Minibinder variants against the KH domain of polyribonucleotide nucleotidyltransferase

The site on the KH domain of Acholeplasma laidlawii polyribonucleotide nucleotidyltransferase posed a mixed chemical problem. It combined a glycine-rich loop, a strand with backbone groups available for hydrogen bonding, and a set of isoleucines flanked by charges of both signs. A 94-residue minibinder had to match all of these, mainly with its first and fourth helices.

Target sequence: PKVKMIRINPDKIRDVIGAGGKIITQIIEDHNNVKIDIEQDGRVFIMHTDSAWLNKTAAYIESLVREA

Starting binder sequence: SAAELEDLLVDVGYLYFKIVQEEPDADKVAARIADLMERNGLPDLSRQFLNAVERAKANGEPADTPRDILRIAAKVADRHIQEARRRDAEARNQ

Here is the predicted structure of the unmutated complex.
């Protein structure tokens, strides 16, 4: 599998997870079962065999956390 | 309140997600998530969650992988939040 790493503000991890894991679950389902690991320091590792899905997932997560 | 419930479920949702990343056995994931719900003062949610897992297995719906278990947990939590929102809205109309 291929791996892409992005960094987000740790305070924004909650926006990626969502209440009860709703958002992260939706991301995985909508993005072809990408594997996502999120560390408490804000590092987000995205893994998939198809780099197109890596790039789409990274862009989506960055858009979720870009809010002011 | 629904807002307080949502905040709590964001915190526990991160922990569910970490459990799913670490534990390959779906039954152990379900047990750990249910225990986490109990320890955070959500015994009704824990019961609803475990019942939902059992119903999925009985109906032949996906419940074999940690990701399947996470999906079920997220669904049950969302329903719980929506019920809390409805109760809050009804109270304001009193």
């Amino acid at each position: 599998p291929k791996v892409k790493m992005i960094r987000i503000n740790p305070d924004k991890i909650r926006d990626v997870i969502g209440a009860g894991g709703k958002i992260i679950t939706q991301i995985i389902e909508d993005h072809n079962n990408v594997k996502i690991d999120i560390e408490q320091d804000g590092r987000v590792f995205i893994m998939h065999t198809d780099s197109a899905w890596l790039n789409k997932t990274a862009a989506y997560i960055e858009s979720l956390v870009r809010e002011a | 309140s629904a807002a307080e419930l949502e905040d709590l479920l964001v915190d526990v949702g991160y922990l569910y997600f970490k459990i799913v990343q670490e534990e390959p056995d779906a039954d152990k994931v379900a047990a750990r998530i249910a225990d986490l719900m109990e320890r955070n003062g959500l015994p009704d949610l824990s019961r609803q969650f475990l019942n939902a897992v059992e119903r999925a297995k009985a109906n032949g719906e996906p419940a074999d992988t940690p990701r399947d278990i996470l999906r079920i947990a997220a669904k049950v939590a969302d329903r719980h939040i929506q019920e809390a929102r409805r109760r809050d809205a009804e109270a304001r109309n009193q």

All structures and binding changes described here were computed, and none was measured. Each candidate carried one mutation and was compared with the running best, which at first was the starting design.

1. R67L replaced an arginine in binder helix 4 that lay against target Ile28 and Asn33 and hydrogen-bonded to the latter. Relative to the running best, the mutation was predicted to be about neutral for binding. Leucine kept the contact with Ile28 but lost Asn33, which suggested that the hydrogen bond contributed little overall. The starting design was retained.

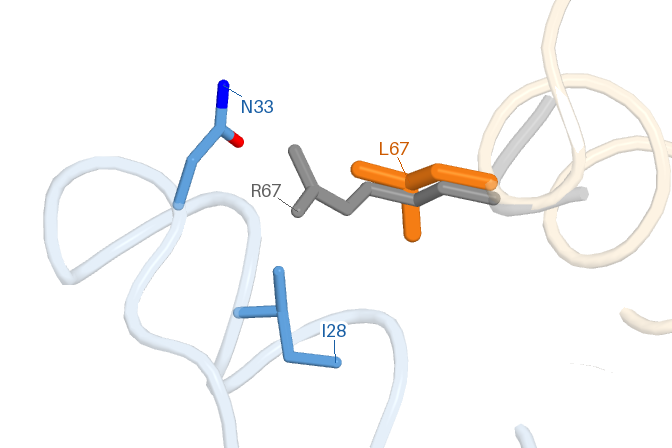
R67L beside target Ile28 and Asn33, with the old side chain in gray, the new one in orange and target residues in blue. Here and below, any dashes link polar atoms that lie close in one sampled model; the text counts only contacts that most of the models share.

2. L70K put a lysine in place of a helix 4 leucine that only grazed target Thr25. Bearing this substitution, the binder was predicted to bind much less strongly, and the candidate was dropped. No reliable model of the complex emerged, so contacts could not explain the loss. The leucine may have supported the binder's own helix packing, a role that a charged side chain would fill poorly.

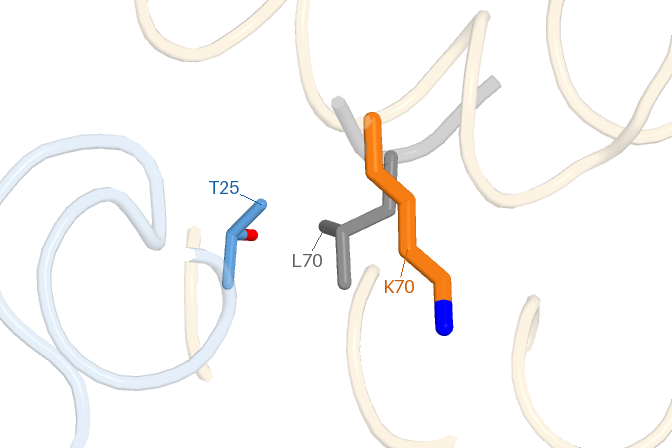
L70K shown with target Thr25.

3. Q21N shortened a helix 1 glutamine that hydrogen-bonded to the backbone of target Ile36 and rested against Asp37. In this variant, the modelled association with the target was far stronger than in the running best, and Q21N was carried forward. Asparagine kept the backbone hydrogen bond and gave up the contact with Asp37, which binder Phe17 now touched. With one methylene fewer, the amide plausibly made the same bond to the strand at a smaller cost in flexibility.

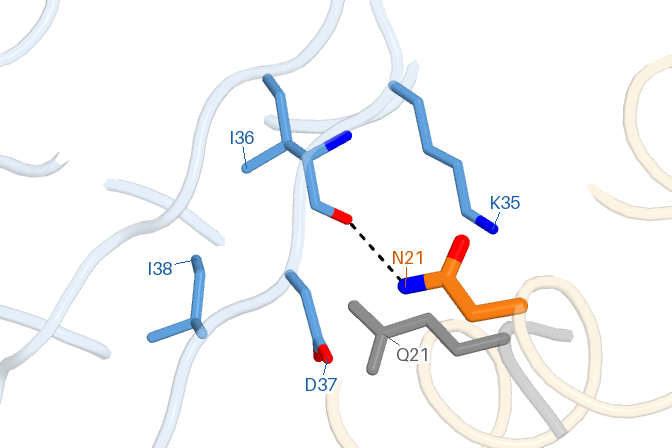
Q21N alongside target Lys35, Ile36, Asp37 and Ile38.

4. G13N added a side chain to a helix 1 glycine that lightly touched target Ile17, Gly20 and Gly21. The mutation left the binder's predicted hold on the target far looser than that of the running best, and it was discarded. The variant could not be placed on the target with confidence. A likely reason was crowding, since glycine lets a helix approach a loop more closely than asparagine can.

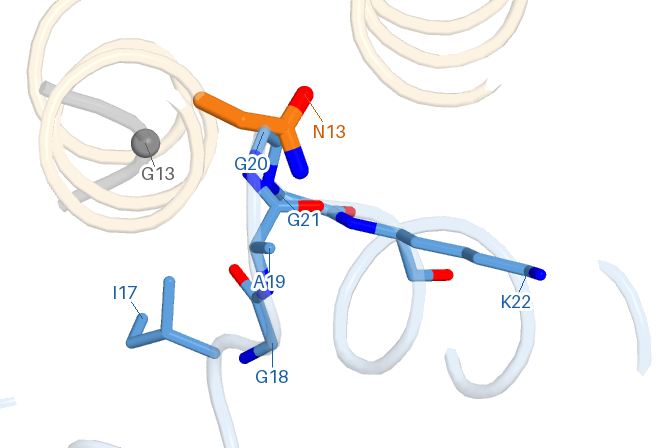
G13N laid onto the earlier design's pose, with target Ile17 and the stretch from Gly18 to Lys22.

5. F17L exchanged a helix 1 phenylalanine that contacted target Ile17, Ile24, Ile36, Asp37 and Ile38. By the prediction, F17L left the binder binding much more tightly, and it joined Q21N in the running best. Leucine touched only Ile24 and Ile38 of that group, but binder Asn21 gained a contact with target Lys35, and binder Leu70 and Ala74 settled against target Thr25. The smaller side chain apparently still suited the isoleucine patch while allowing both helices to sit better.

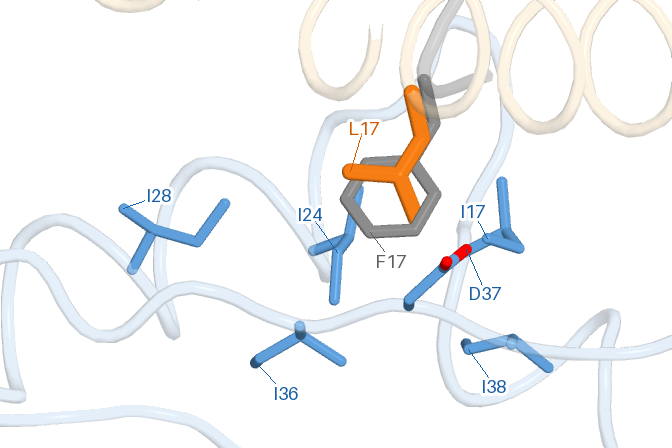
F17L among target Ile17, Ile24, Ile28, Ile36, Asp37 and Ile38.

6. G13K placed a lysine at the binder glycine that skirted target Ile17, Gly20 and Gly21. Relative to the running best, it was predicted to be highly detrimental to binding, so glycine stayed. As with asparagine, there was no dependable bound arrangement to inspect. Similar losses from a neutral and a charged side chain pointed to a lack of room as the common cause.

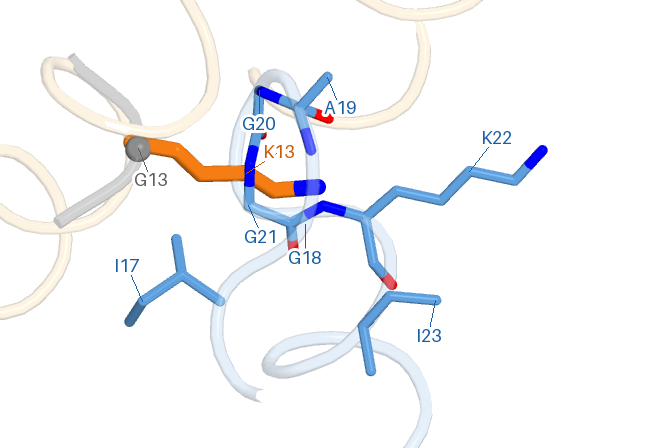
G13K superimposed on the earlier design's pose, with the target stretch from Ile17 to Ile23.

7. Y16M changed a helix 1 tyrosine that lay against Gly20 in the target loop. With this substitution, the binder was expected to bind more strongly, and Y16M was added to the running best. Methionine still covered Gly20, while contacts were lost between binder Leu17 and target Ile38 and between binder Leu70 and target Thr25. The contacts therefore did not explain the gain, though a slim, flexible, nonpolar chain may have fitted the loop more easily than a rigid ring.

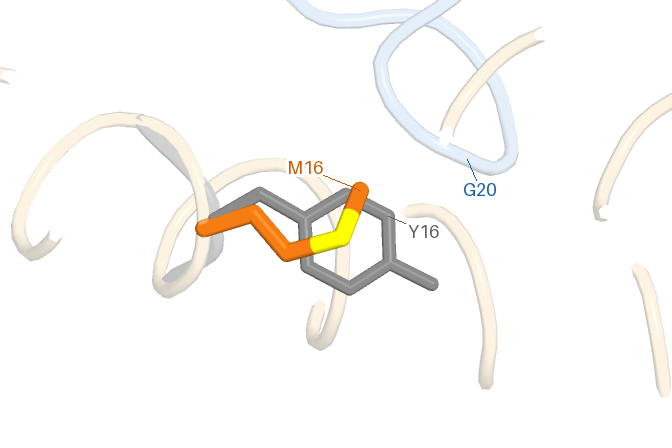
Y16M next to target Gly20.

8. A74S added a hydroxyl to a helix 4 alanine that rested on target Thr25. In this variant, computed binding was about as strong as in the running best, which kept its alanine. Serine maintained the same contact and gained no hydrogen bond to the target. Either small side chain seemed to fit, with nothing earned by the extra polarity.

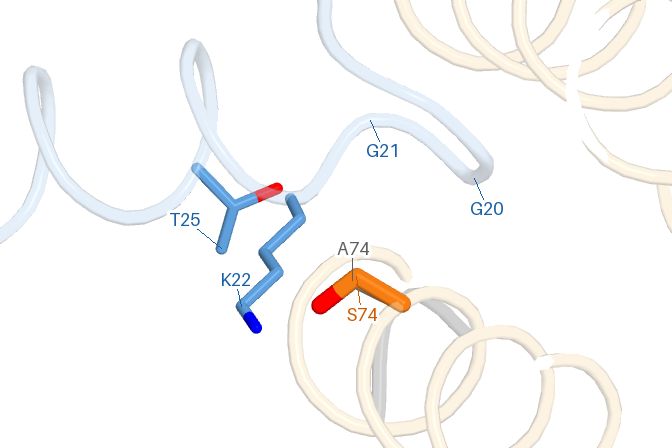
A74S near target Gly20, Gly21, Lys22 and Thr25.

9. E6L replaced a helix 1 glutamate that just reached target Ala19. The mutation left the predicted hold on the target much as it was, and it was not adopted. Leucine made only glancing contact with target Arg14 and Ala19. The position probably lay too far out on the rim for either its charge or added nonpolar surface to matter.

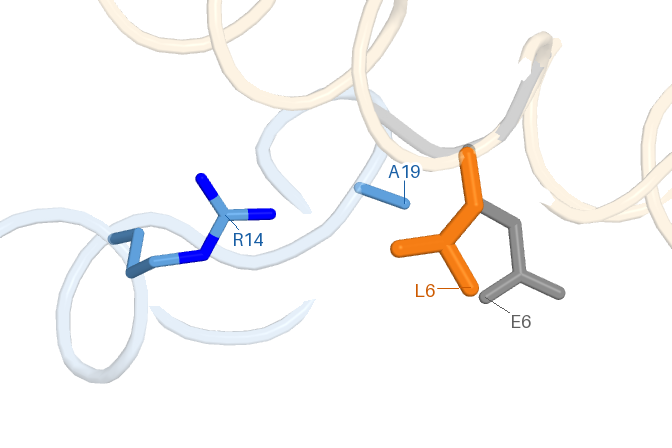
E6L shown with target Arg14 and Ala19.

10. L9M altered a helix 1 leucine that touched target Ala19 and formed a backbone-to-backbone hydrogen bond with Gly20. As modelled, L9M left the binder binding about as tightly, and the running best stood. Methionine preserved both interactions and added some packing against Gly20. The hydrogen bond needed no particular side chain, which may explain why two similarly sized hydrophobic residues were interchangeable.

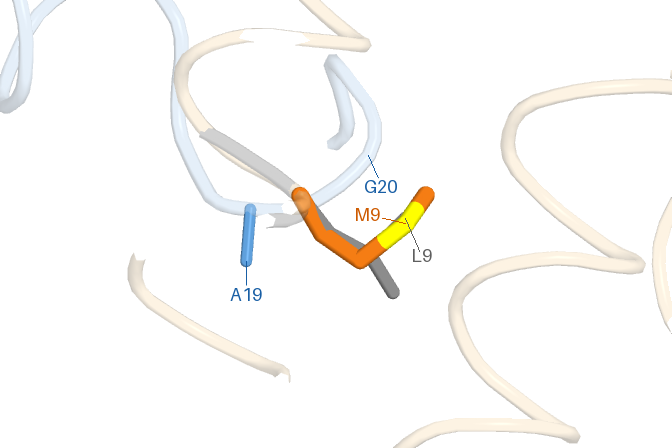
L9M beside target Ala19 and Gly20.

11. R71L removed a helix 4 arginine that lay against target Glu29 and formed a salt bridge with it. The mutation was predicted to be roughly neutral relative to the running best, so arginine was retained. Leucine lost the charge pair but contacted both Thr25 and Glu29 of the target, and binder Leu70 regained its contact with Thr25. The new packing may have offset the loss, or the salt bridge may have been worth little, as is common near solvent.

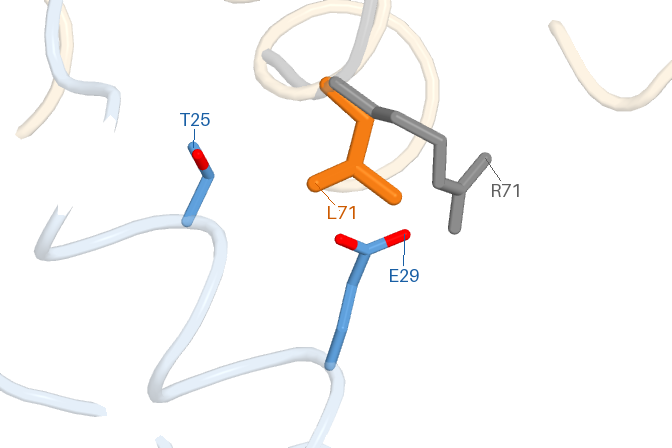
R71L with target Thr25 and Glu29.

12. M16R put an arginine in place of the binder methionine that covered target Gly20. Bearing this substitution, the binder was predicted to bind far less strongly, and methionine stayed. Arginine hydrogen-bonded to the Gly20 backbone. Binder Glu6, Val10 and Ala77 gained contacts with target Ala19, Ile17 and Gly20, respectively, while binder Leu9 lost its contact with Ala19. These additions gave no sign of the loss. Since uncharged tyrosine and methionine both did better, the cost of stripping water from a charged group was a plausible cause.

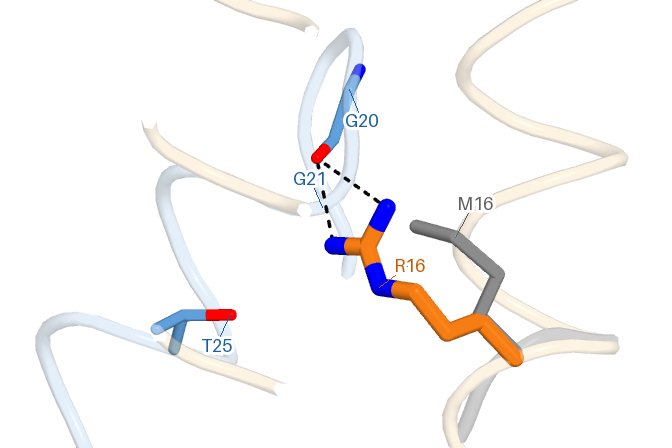
M16R near target Gly20, Gly21 and Thr25.

13. N21K replaced the binder asparagine that touched target Lys35 and hydrogen-bonded to the Ile36 backbone. In this variant, the predicted association was far weaker than in the running best, and the candidate was set aside. Lysine traded both interactions for packing and a salt bridge with target Asp37, and binder Tyr14 lost contact with target Ile13. The charge pair appeared to be a poor substitute for a short amide bonded directly to the strand.

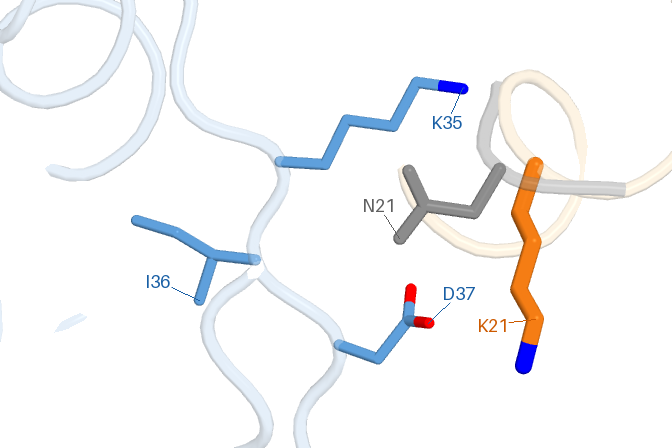
N21K alongside target Lys35, Ile36 and Asp37.

14. I81Y introduced an aromatic ring at a helix 4 isoleucine that contacted target Ala19. It left the computed hold on the target essentially unchanged and was not carried forward. Tyrosine still touched Ala19, binder Val10 exchanged target Ala19 for Ile17, and binder Tyr14 lost target Ile13. There seemed to be room for the ring, but it found no additional partner.

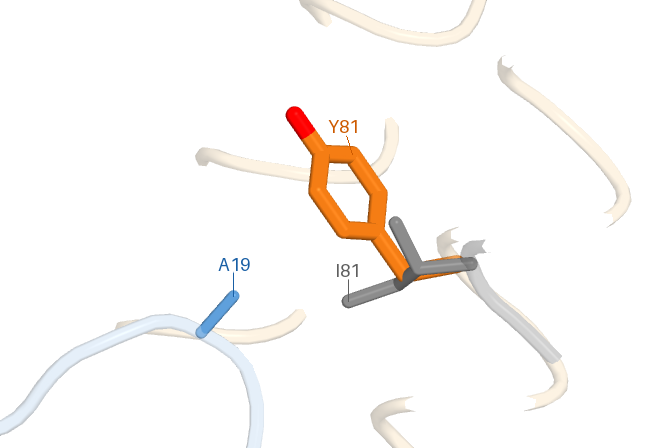
I81Y next to target Ala19.

15. L9Y enlarged the binder leucine that rested on target Ala19 and bonded through its backbone to Gly20. The binder was expected to bind just about as tightly, so leucine remained. Tyrosine kept both interactions. Binder Val10 again switched from target Ala19 to Ile17, while binder Tyr14 and Met16 lost their contacts with target Ile13 and Gly20, respectively. The similar showing of leucine, methionine and tyrosine fitted a position that worked mainly through its backbone.

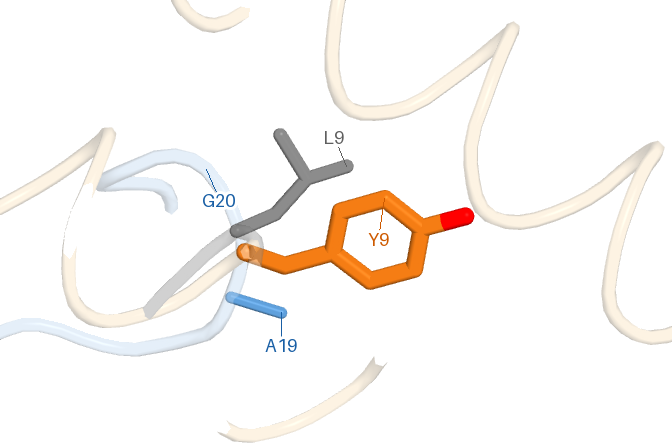
L9Y shown with target Ala19 and Gly20.

16. L17R placed an arginine at the binder leucine that sat against target Ile24. Relative to the running best, the mutation was predicted to be strongly detrimental, and it was rejected. The modelled complex was too uncertain for new contacts to be assigned. A long, charged side chain presumably suited the isoleucine patch poorly, where both phenylalanine and leucine had been accommodated.

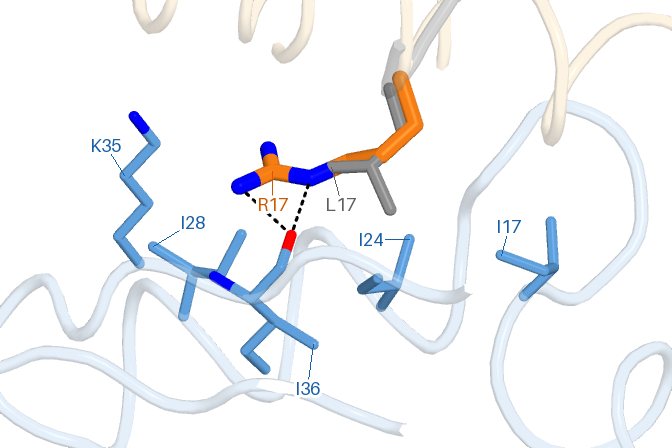
L17R among target Ile17, Ile24, Ile28, Lys35 and Ile36.

The best design overall was candidate 7, which combined Y16M, F17L and Q21N. It was predicted to bind far better than the starting design, and its interface was modelled with confidence.

Final binder sequence: SAAELEDLLVDVGYLMLKIVNEEPDADKVAARIADLMERNGLPDLSRQFLNAVERAKANGEPADTPRDILRIAAKVADRHIQEARRRDAEARNQ

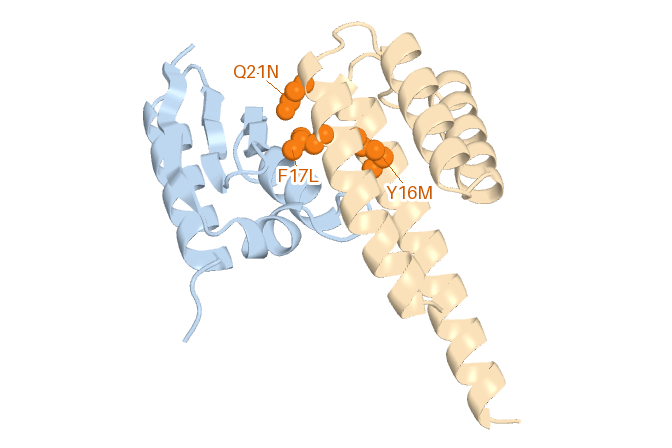
The whole final complex, with the target in pale blue, the binder in pale orange and the side chains that differ from the start as orange spheres.

The predictions favored a binder whose first helix fitted closely against the target's loop, isoleucine patch and strand. On the binder, that meant glycine at position 13, a flexible nonpolar methionine at 16, a compact hydrophobic leucine at 17, and a short amide at 21 to bond to the backbone of target Ile36. In the final model, binder Tyr14 and Lys18 also hydrogen-bonded to the backbone of target Ile38, and binder Val10 touched target Arg14 and Ala19. Salt bridges joined binder Asp7 to target Arg14, binder Lys18 to target Asp37 and Glu39, and binder Asp78 to target Lys22. These supporting residues were never mutated, so their individual worth remained untested.

Binder positions 6, 9, 67, 71, 74 and 81 tolerated the replacements tried, without predicted gain. The changes to avoid were added bulk at position 13 and positive charge at 16, 17, 21 or 70, even where it brought a new hydrogen bond or salt bridge. At the center of this interface, the predictions favored uncharged side chains of modest size.